User: The target is small nuclear ribonucleoprotein G: MSKAHPPELKKFMDKKLSMKLNGGRHVQGILRGFDPFMNLVIDECVEMATSGQQNNIGMVVIRGSSIIMLEALQRV

The starting nanobody, numbered sequentially, is: EVQLVESGGGLVQPGGSLRLSCAASGFNIGGEYFIGWVRRAPGKGEELVARILPRFGYTSYADSVKGRFTISADISKNTAYLQMNSLRVEDTAVYYCARRLVDIDAPGSNEWYWGQGTLVTVSS

Predicted structure:
Amino acid sequence: MSKAHPPELKKFMDKKLSMKLNGGRHVQGILRGFDPFMNLVIDECVEMATSGQQNNIGMVVIRGSSIIMLEALQRV
Amino acid sequence: EVQLVESGGGLVQPGGSLRLSCAASGFNIGGEYFIGWVRRAPGKGEELVARILPRFGYTSYADSVKGRFTISADISKNTAYLQMNSLRVEDTAVYYCARRLVDIDAPGSNEWYWGQGTLVTVSS
Repeated sequence: MSKAHPPELKKFMDKKLSMKLNGGRHVQGILRGFDPFMNLVIDECVEMATSGQQNNIGMVVIRGSSIIMLEALQRV
Repeated sequence: EVQLVESGGGLVQPGGSLRLSCAASGFNIGGEYFIGWVRRAPGKGEELVARILPRFGYTSYADSVKGRFTISADISKNTAYLQMNSLRVEDTAVYYCARRLVDIDAPGSNEWYWGQGTLVTVSS
């Protein structure tokens, strides 16, 4: 599994990502955009509960400072 | 107070063009919001035809309008626009400007604010 560095985010455009966020949150979604500060536009965002339950969130912006770990679920 | 004021609707012949404007106040459209155009025709549900996140330049369109409609925004004027070209009779609807907060850390991210709507009639 690979981790994206900020200069490499272009490779992940329109790819499904898995992200661990502050507070133990785990979300997955499709990268649709980013800014120089690593704020991400994520579409079809789903939050993954430890029970296996998935909560659909839709389109969101995720602040770069909230991301602990990021990986692509597809080869880049 | 949050307000969205639409303008630019009217009567137009098939194949014609219109440009709708959505003047926003009470918030900055360059924040973490998408601004969208939703249309409602008699006897039909609501259809989100276009949306933009102005800060990121991200746009998306319903298949029914791709290639004919263009959404844009001018953050300095706090205004979004919908350019509608090659209009068809089926585009006849009331068009509403809407915004939605998209910050994942905000529990109210499904807060919708709607304008009053502007009528677009496409008829020969």

Reply: Every structure and binding effect here is computed, not measured.

User: How would a binder carrying Asp103Ser + Ser109Phe compare in affinity with the start?

Reply: Its predicted affinity is higher, so it becomes the parent. In CDR3, position 103 loses its salt bridge to target Arg63 and only grazes Val61. Ser109 has no steady partner, whereas Phe109 rests against target Ile57 and Val60, a hydrophobic gain that may outweigh the loss.

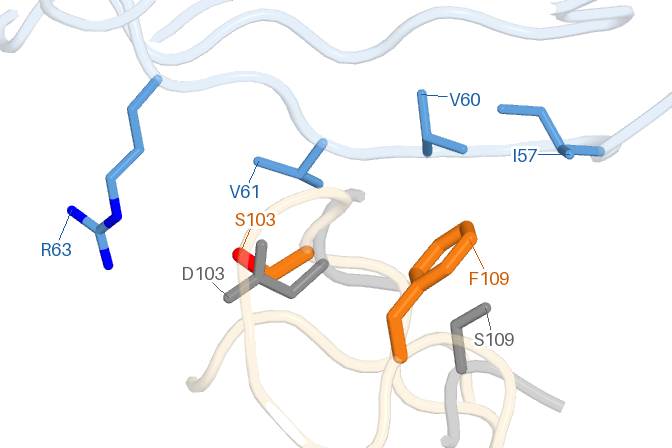
Asp103Ser + Ser109Phe, with old side chains gray, new ones orange, and target Ile57, Val60, Val61 and Arg63 blue. The close-ups each come from a single predicted structure, whose polar contacts are dashed; the text goes by what most predictions agree on, which may be fewer bonds.

User: In what direction, if any, would Phe56Ala + Asp105Glu move binding?

Reply: Sharply downward, by prediction. The parent's Phe56, in CDR2, lies against target Phe34, Asp35, Asn39, Val41 and Val61, while Asp105, in CDR3, pairs with target Arg25 and hydrogen-bonds to Ser66. The candidate cannot be placed reliably, but alanine probably leaves the ring's patch uncovered, and glutamate may overreach.

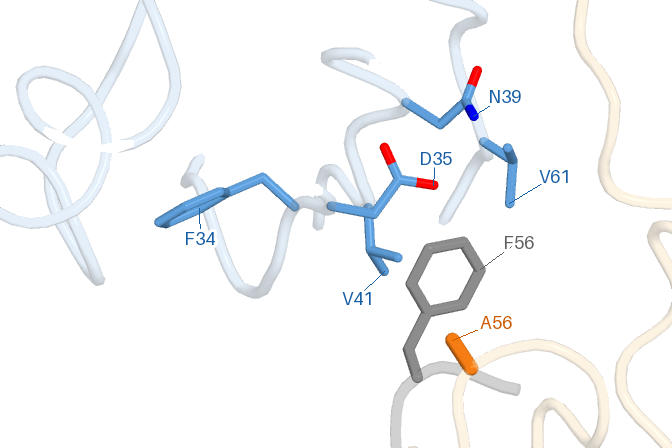
Phe56Ala beside target Phe34, Asp35, Asn39, Val41 and Val61.

User: Is Asp105Gly + Phe109Tyr better, worse or the same as the parent?

Reply: Worse in predicted binding, with the new contacts uncertain. Glycine has no carboxylate for target Arg25 and Ser66, and tyrosine would bring a polar hydroxyl toward target Ile57 and Val60. Either could be responsible.

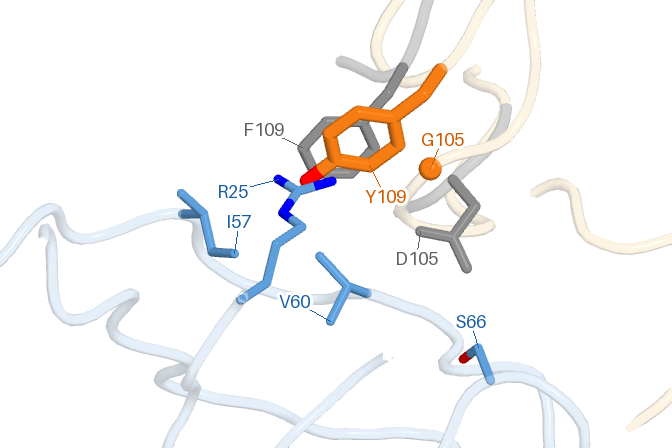
Asp105Gly + Phe109Tyr near target Arg25, Ile57, Val60 and Ser66.

User: Does binding rise after Arg51Tyr + Phe56Val?

Reply: No, it is predicted to fall steeply. In CDR2, Arg51 forms a salt bridge with target Asp43 and leans on Met59. No dependable arrangement emerges for the candidate, but tyrosine removes that charge, and valine likely covers less of the target than the Phe56 ring.

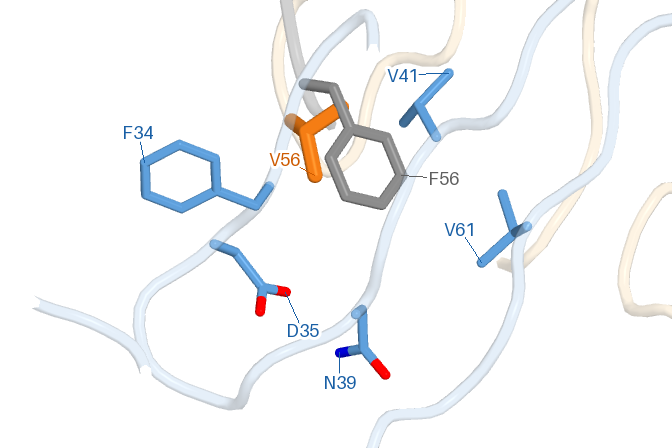
Phe56Val with target Phe34, Asp35, Asn39, Val41 and Val61.

User: Is binding diminished with Glu32Asn + Phe109Ala?

Reply: Yes, modelled binding is diminished. Glu32, in CDR1, touches target Val61 and pairs with Arg63. The candidate's placement is unclear, though it plausibly suffers from losing both that charge pair and the ring over target Ile57 and Val60.

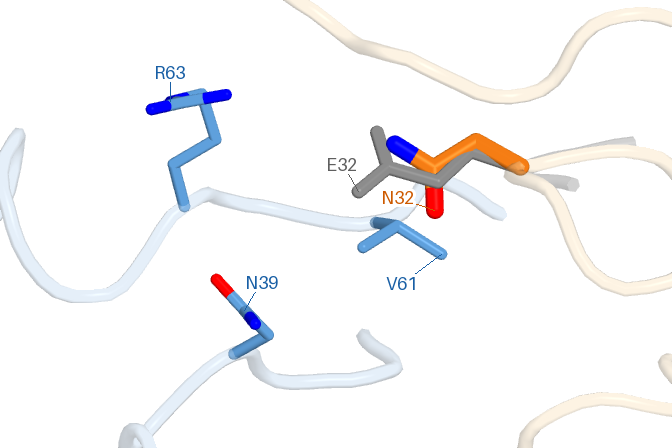
Glu32Asn near target Asn39, Val61 and Arg63.

User: Imagine the parent with only Leu53Arg + Val102Ile changed. How would affinity compare?

Reply: Expected affinity is much lower. Leu53, in CDR2, sits on target Val41 and Met59; Val102, in CDR3, lies along target Met59, Val60 and Val61. The new geometry is unresolved, but a long, charged arginine seems ill suited to leucine's hydrophobic spot.

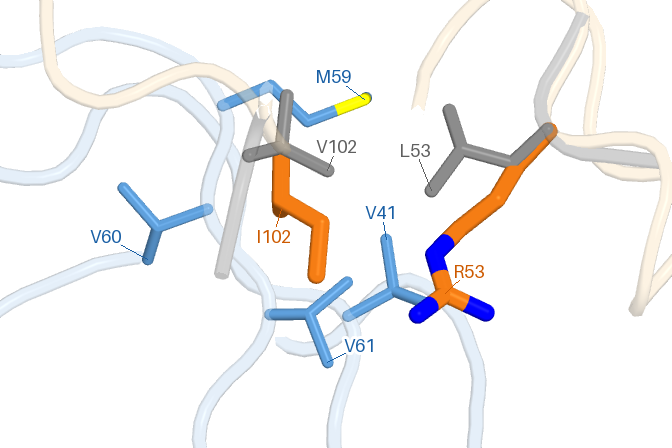
Leu53Arg + Val102Ile laid onto the parent's pose, with target Val41, Met59, Val60 and Val61.

User: Which way, if any, would Glu32Arg + Phe56Pro + Arg100Tyr + Asp105Lys move binding?

Reply: Far downward in the prediction, with no trustworthy placement. The charge reversals at 32 and 105 could repel target Arg63 and Arg25. The binder also gives up the Phe56 ring and CDR3's Arg100, which hydrogen-bonds to the target backbone at Ile57 and Met59.

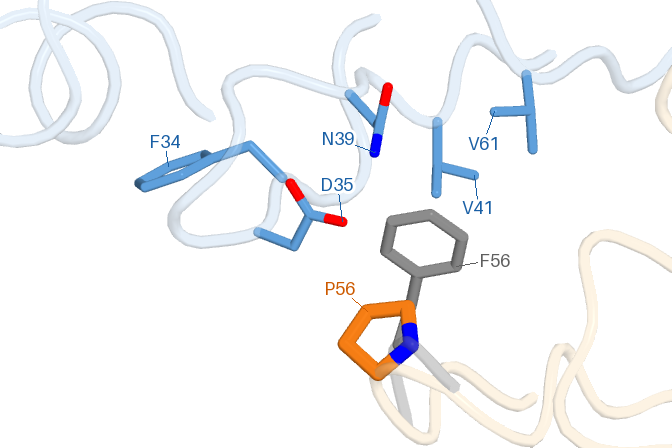
Phe56Pro overlaid on the parent's pose, with target Phe34, Asp35, Asn39, Val41 and Val61.

User: Is Arg100Trp + Ile104Trp better, worse or the same?

Reply: Worse, as computed. In CDR3, Ile104 contacts target Arg25, Ile57, Val60 and Ile62. Trp104 keeps the backbone hydrogen bond with target Val61 and also reaches Leu21, Val27 and Glu47. However, Trp100 finds no steady partner, Arg51 loses target Asp43, and Leu53 and Val102 leave target Met59, which binder Phe34 now meets. The added bulk apparently fails to repay those losses.

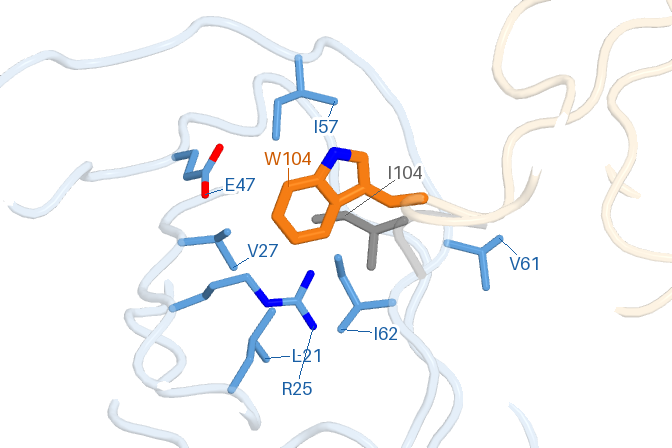
Ile104Trp among target Leu21, Arg25, Val27, Glu47, Ile57, Val61 and Ile62.

User: Determine whether binding rises after Arg55Ile + Ile104Ser.

Reply: No, predicted binding drops heavily, and the new contacts are uncertain. In this parent, CDR2's Arg55 sits near the like-charged target Arg63, so removing it might seem harmless. Small, polar serine, though, probably cannot replace Ile104 against target Ile57, Val60 and Ile62.

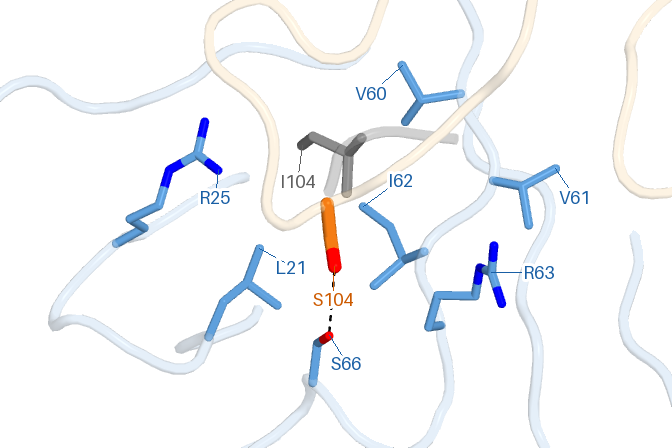
Ile104Ser near target Arg25, Val60, Val61 and Ile62.

User: Does Leu53Gly + Arg100Gly + Asp105Leu + Phe109Tyr diminish binding?

Reply: Yes, greatly, according to the prediction. The glycines remove side chains that meet target Val41, Ile57 and Met59, leucine cannot pair with target Arg25, and tyrosine makes ring 109 more polar. With no settled structure, the blame cannot be divided.

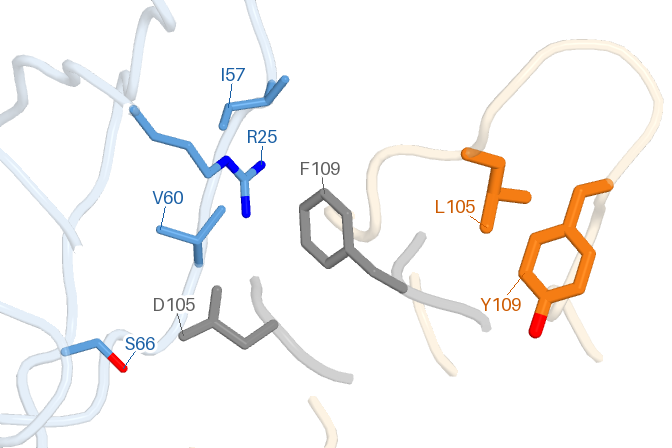
Asp105Leu + Phe109Tyr laid onto the parent's pose, with target Arg25, Ile57, Val60 and Ser66.

User: How would affinity compare with Val102Ile alone?

Reply: Predicted affinity is lower. Both residues touch target Met59, Val60 and Val61 and share a backbone hydrogen bond with Val61, so the contacts don't explain the decline.

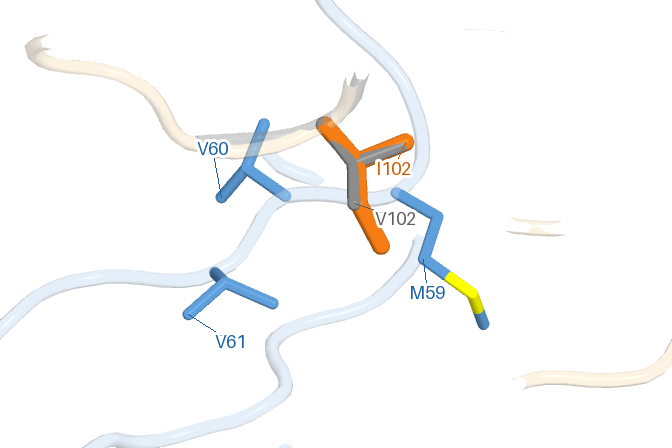
Val102Ile beside target Met59, Val60 and Val61.

User: Where, if anywhere, would Glu32Asn + Arg100Leu take binding?

Reply: Steeply downward, as modelled. Although the candidate's fit is undetermined, asparagine cannot keep the salt bridge to target Arg63, and leucine's side chain cannot hydrogen-bond to the target backbone at Ile57 and Met59. Both losses may contribute.

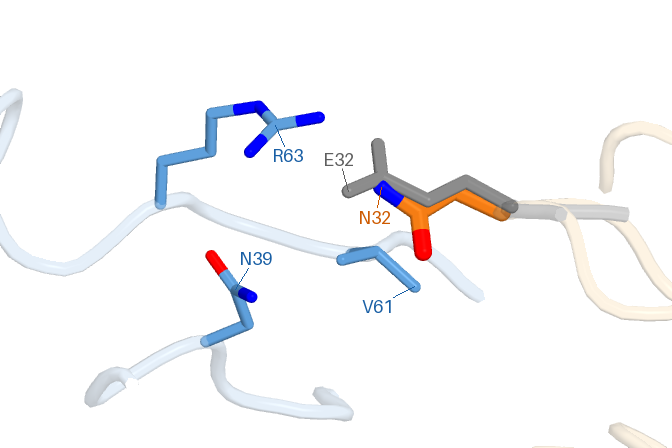
Glu32Asn overlaid on the parent's pose, with target Asn39, Val61 and Arg63.

User: Does Leu53Asp + Asp105Glu bind better, worse or the same?

Reply: Far worse, by prediction, with no reliable geometry. Aspartate would put a charge against hydrophobic target Val41 and Met59, which is likely costly. Glutamate keeps the charge at 105 but may be too long for target Arg25 and Ser66.

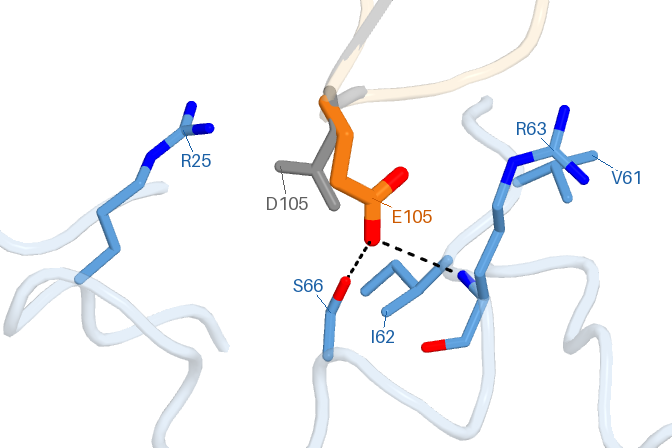
Asp105Glu near target Arg25, Arg63 and Ser66.

User: Does binding rise after the binder mutation Phe34Leu?

Reply: Yes, computed binding rises, and this candidate becomes the parent. This CDR1 position only brushes target Met59 with either side chain, so the contacts leave the gain unexplained.

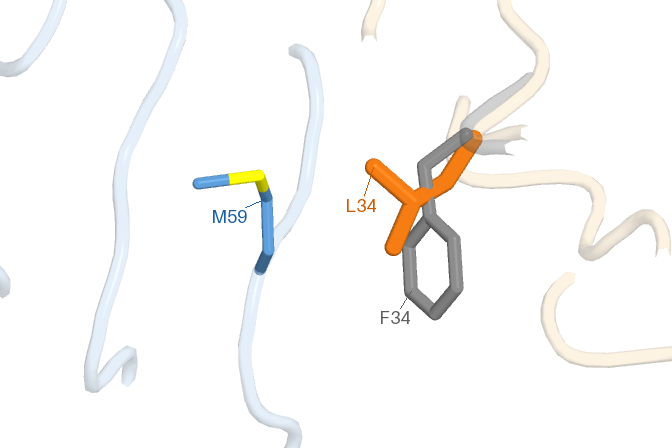
Binder Phe34Leu beside target Met59.

User: Is binding diminished with Phe56Asn + Phe109Val?

Reply: Yes, predicted binding is severely diminished. The parent sets Phe56 on the patch around target Phe34 and Val41, and Phe109 on target Val60. Where the replacements sit is unclear, but losing both rings presumably sacrifices much hydrophobic contact.

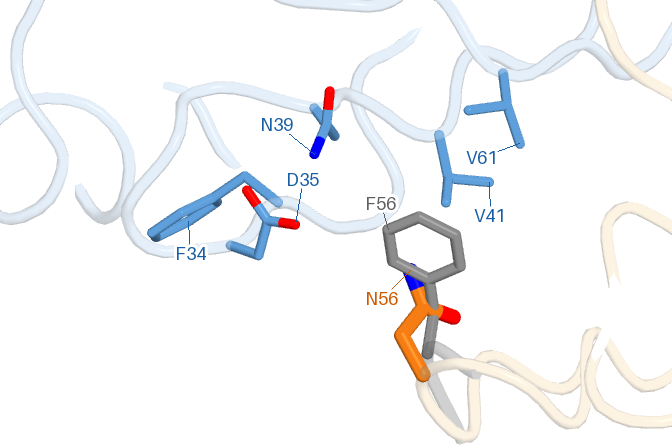
Phe56Asn with target Phe34, Asp35, Asn39, Val41 and Val61.

User: Imagine adding Tyr58Glu + Val102Tyr. How would affinity compare?

Reply: Modelled affinity is higher, making this the parent. In CDR2, Glu58 stays against target Arg32, whose positive charge may suit it, and trades Met59 for Val41. Tyr102 keeps the backbone bond to target Val61 but leaves Val60. Binder Ser60 gains a hydrogen bond to target Asp43, and Ser103 one to target Arg63, while Arg51 and Arg55 lose salt bridges to target Asp43 and Asp35. Neither mutation can take sole credit.

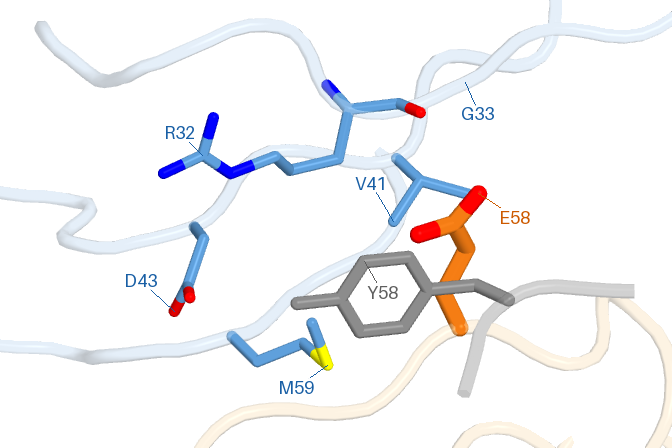
Tyr58Glu near target Arg32, Val41, Asp43 and Met59.

User: In what direction, if any, would Glu32Asn + Glu58Tyr move binding?

Reply: Strongly downward, in the prediction. Asn32 has no steady contact, and target Arg63 loses both Glu32's salt bridge and Ser103's hydrogen bond. Tyr58 still touches target Arg32 and Val41, adding Gly33, but is uncharged. Removing acids beside two target arginines is a plausible cause.

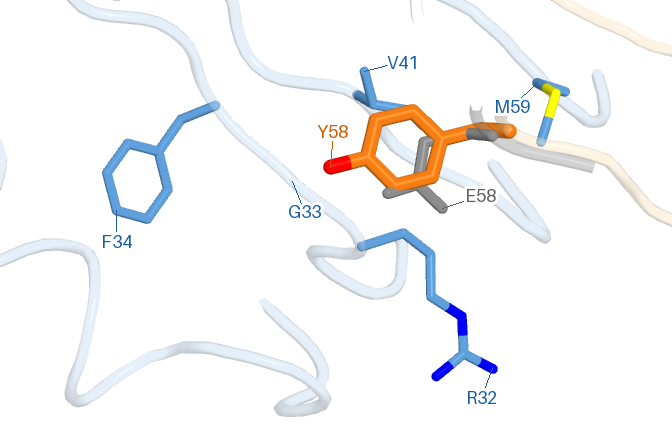
Glu58Tyr near target Arg32, Gly33 and Val41.

User: Is Gly30Phe + Glu32Asn + Tyr102Val + Ser103Asp better, worse or the same?

Reply: Better in predicted binding, so all four mutations are kept. Asn32 touches target Val61, while Asp103 takes over the salt bridge to target Arg63, which may be why losing Glu32 is tolerable here. Val102 regains target Val60, and the binder's Arg51 and Arg55 salt bridges return, though Ser60 loses its hydrogen bond. Position 30, in CDR1, has no steady contact before or after. The individual contributions remain unseparated.

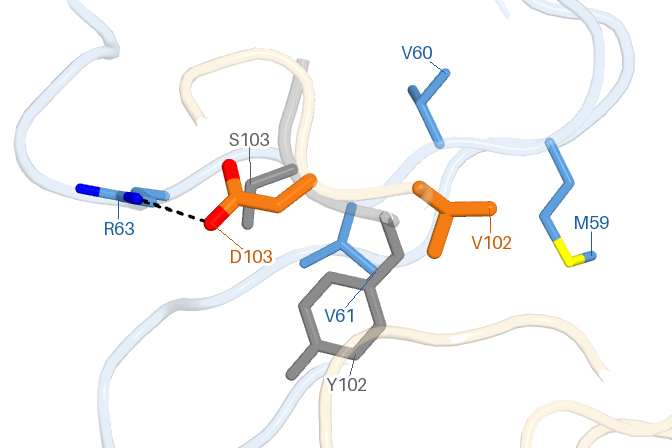
Tyr102Val + Ser103Asp beside target Met59, Val60, Val61 and Arg63.

User: Which design is best overall?

Reply: That last candidate, predicted to bind far better than the start, with moderate confidence in its interface. Its net mutations are Gly30Phe + Glu32Asn + Phe34Leu + Tyr58Glu + Ser109Phe.

Its sequence is: EVQLVESGGGLVQPGGSLRLSCAASGFNIFGNYLIGWVRRAPGKGEELVARILPRFGETSYADSVKGRFTISADISKNTAYLQMNSLRVEDTAVYYCARRLVDIDAPGFNEWYWGQGTLVTVSS

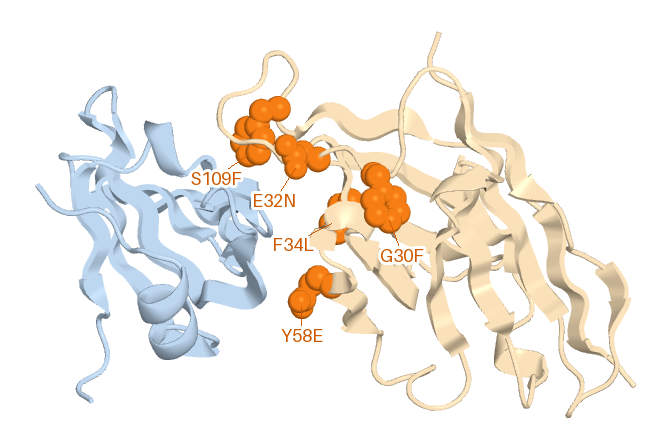
The final complex, with the target pale blue, the binder pale orange and side chains differing from the start as orange spheres.

User: What does this target want from a binder?

Reply: The predictions favor a CDR3 that bonds backbone to backbone with target Val61, using Val102 and Ile104 to cover that hydrophobic strand, with Phe109 on target Val60. In CDR2, they favor Leu53 on target Val41 and an aromatic Phe56 on the patch around target Phe34.

Around this core, they favor complementary charges: Asp105 for target Arg25, an acid at 32 or 103 for target Arg63, and Glu58 near target Arg32. Arg100 bonds to the target backbone, while Arg51 and Arg55 pair, less consistently, with target Asp43 and Asp35.

They disfavor charge or glycine at 53, losing the ring at 56, replacing Arg100, Ile104, Asp105 or Phe109, and leaving target Arg63 without an acidic partner. Those lessons are inferred from combined mutations. Only isoleucine at 102 is disfavored in isolation, and since tyrosine there appears in an improved candidate, size alone is unlikely to be the reason.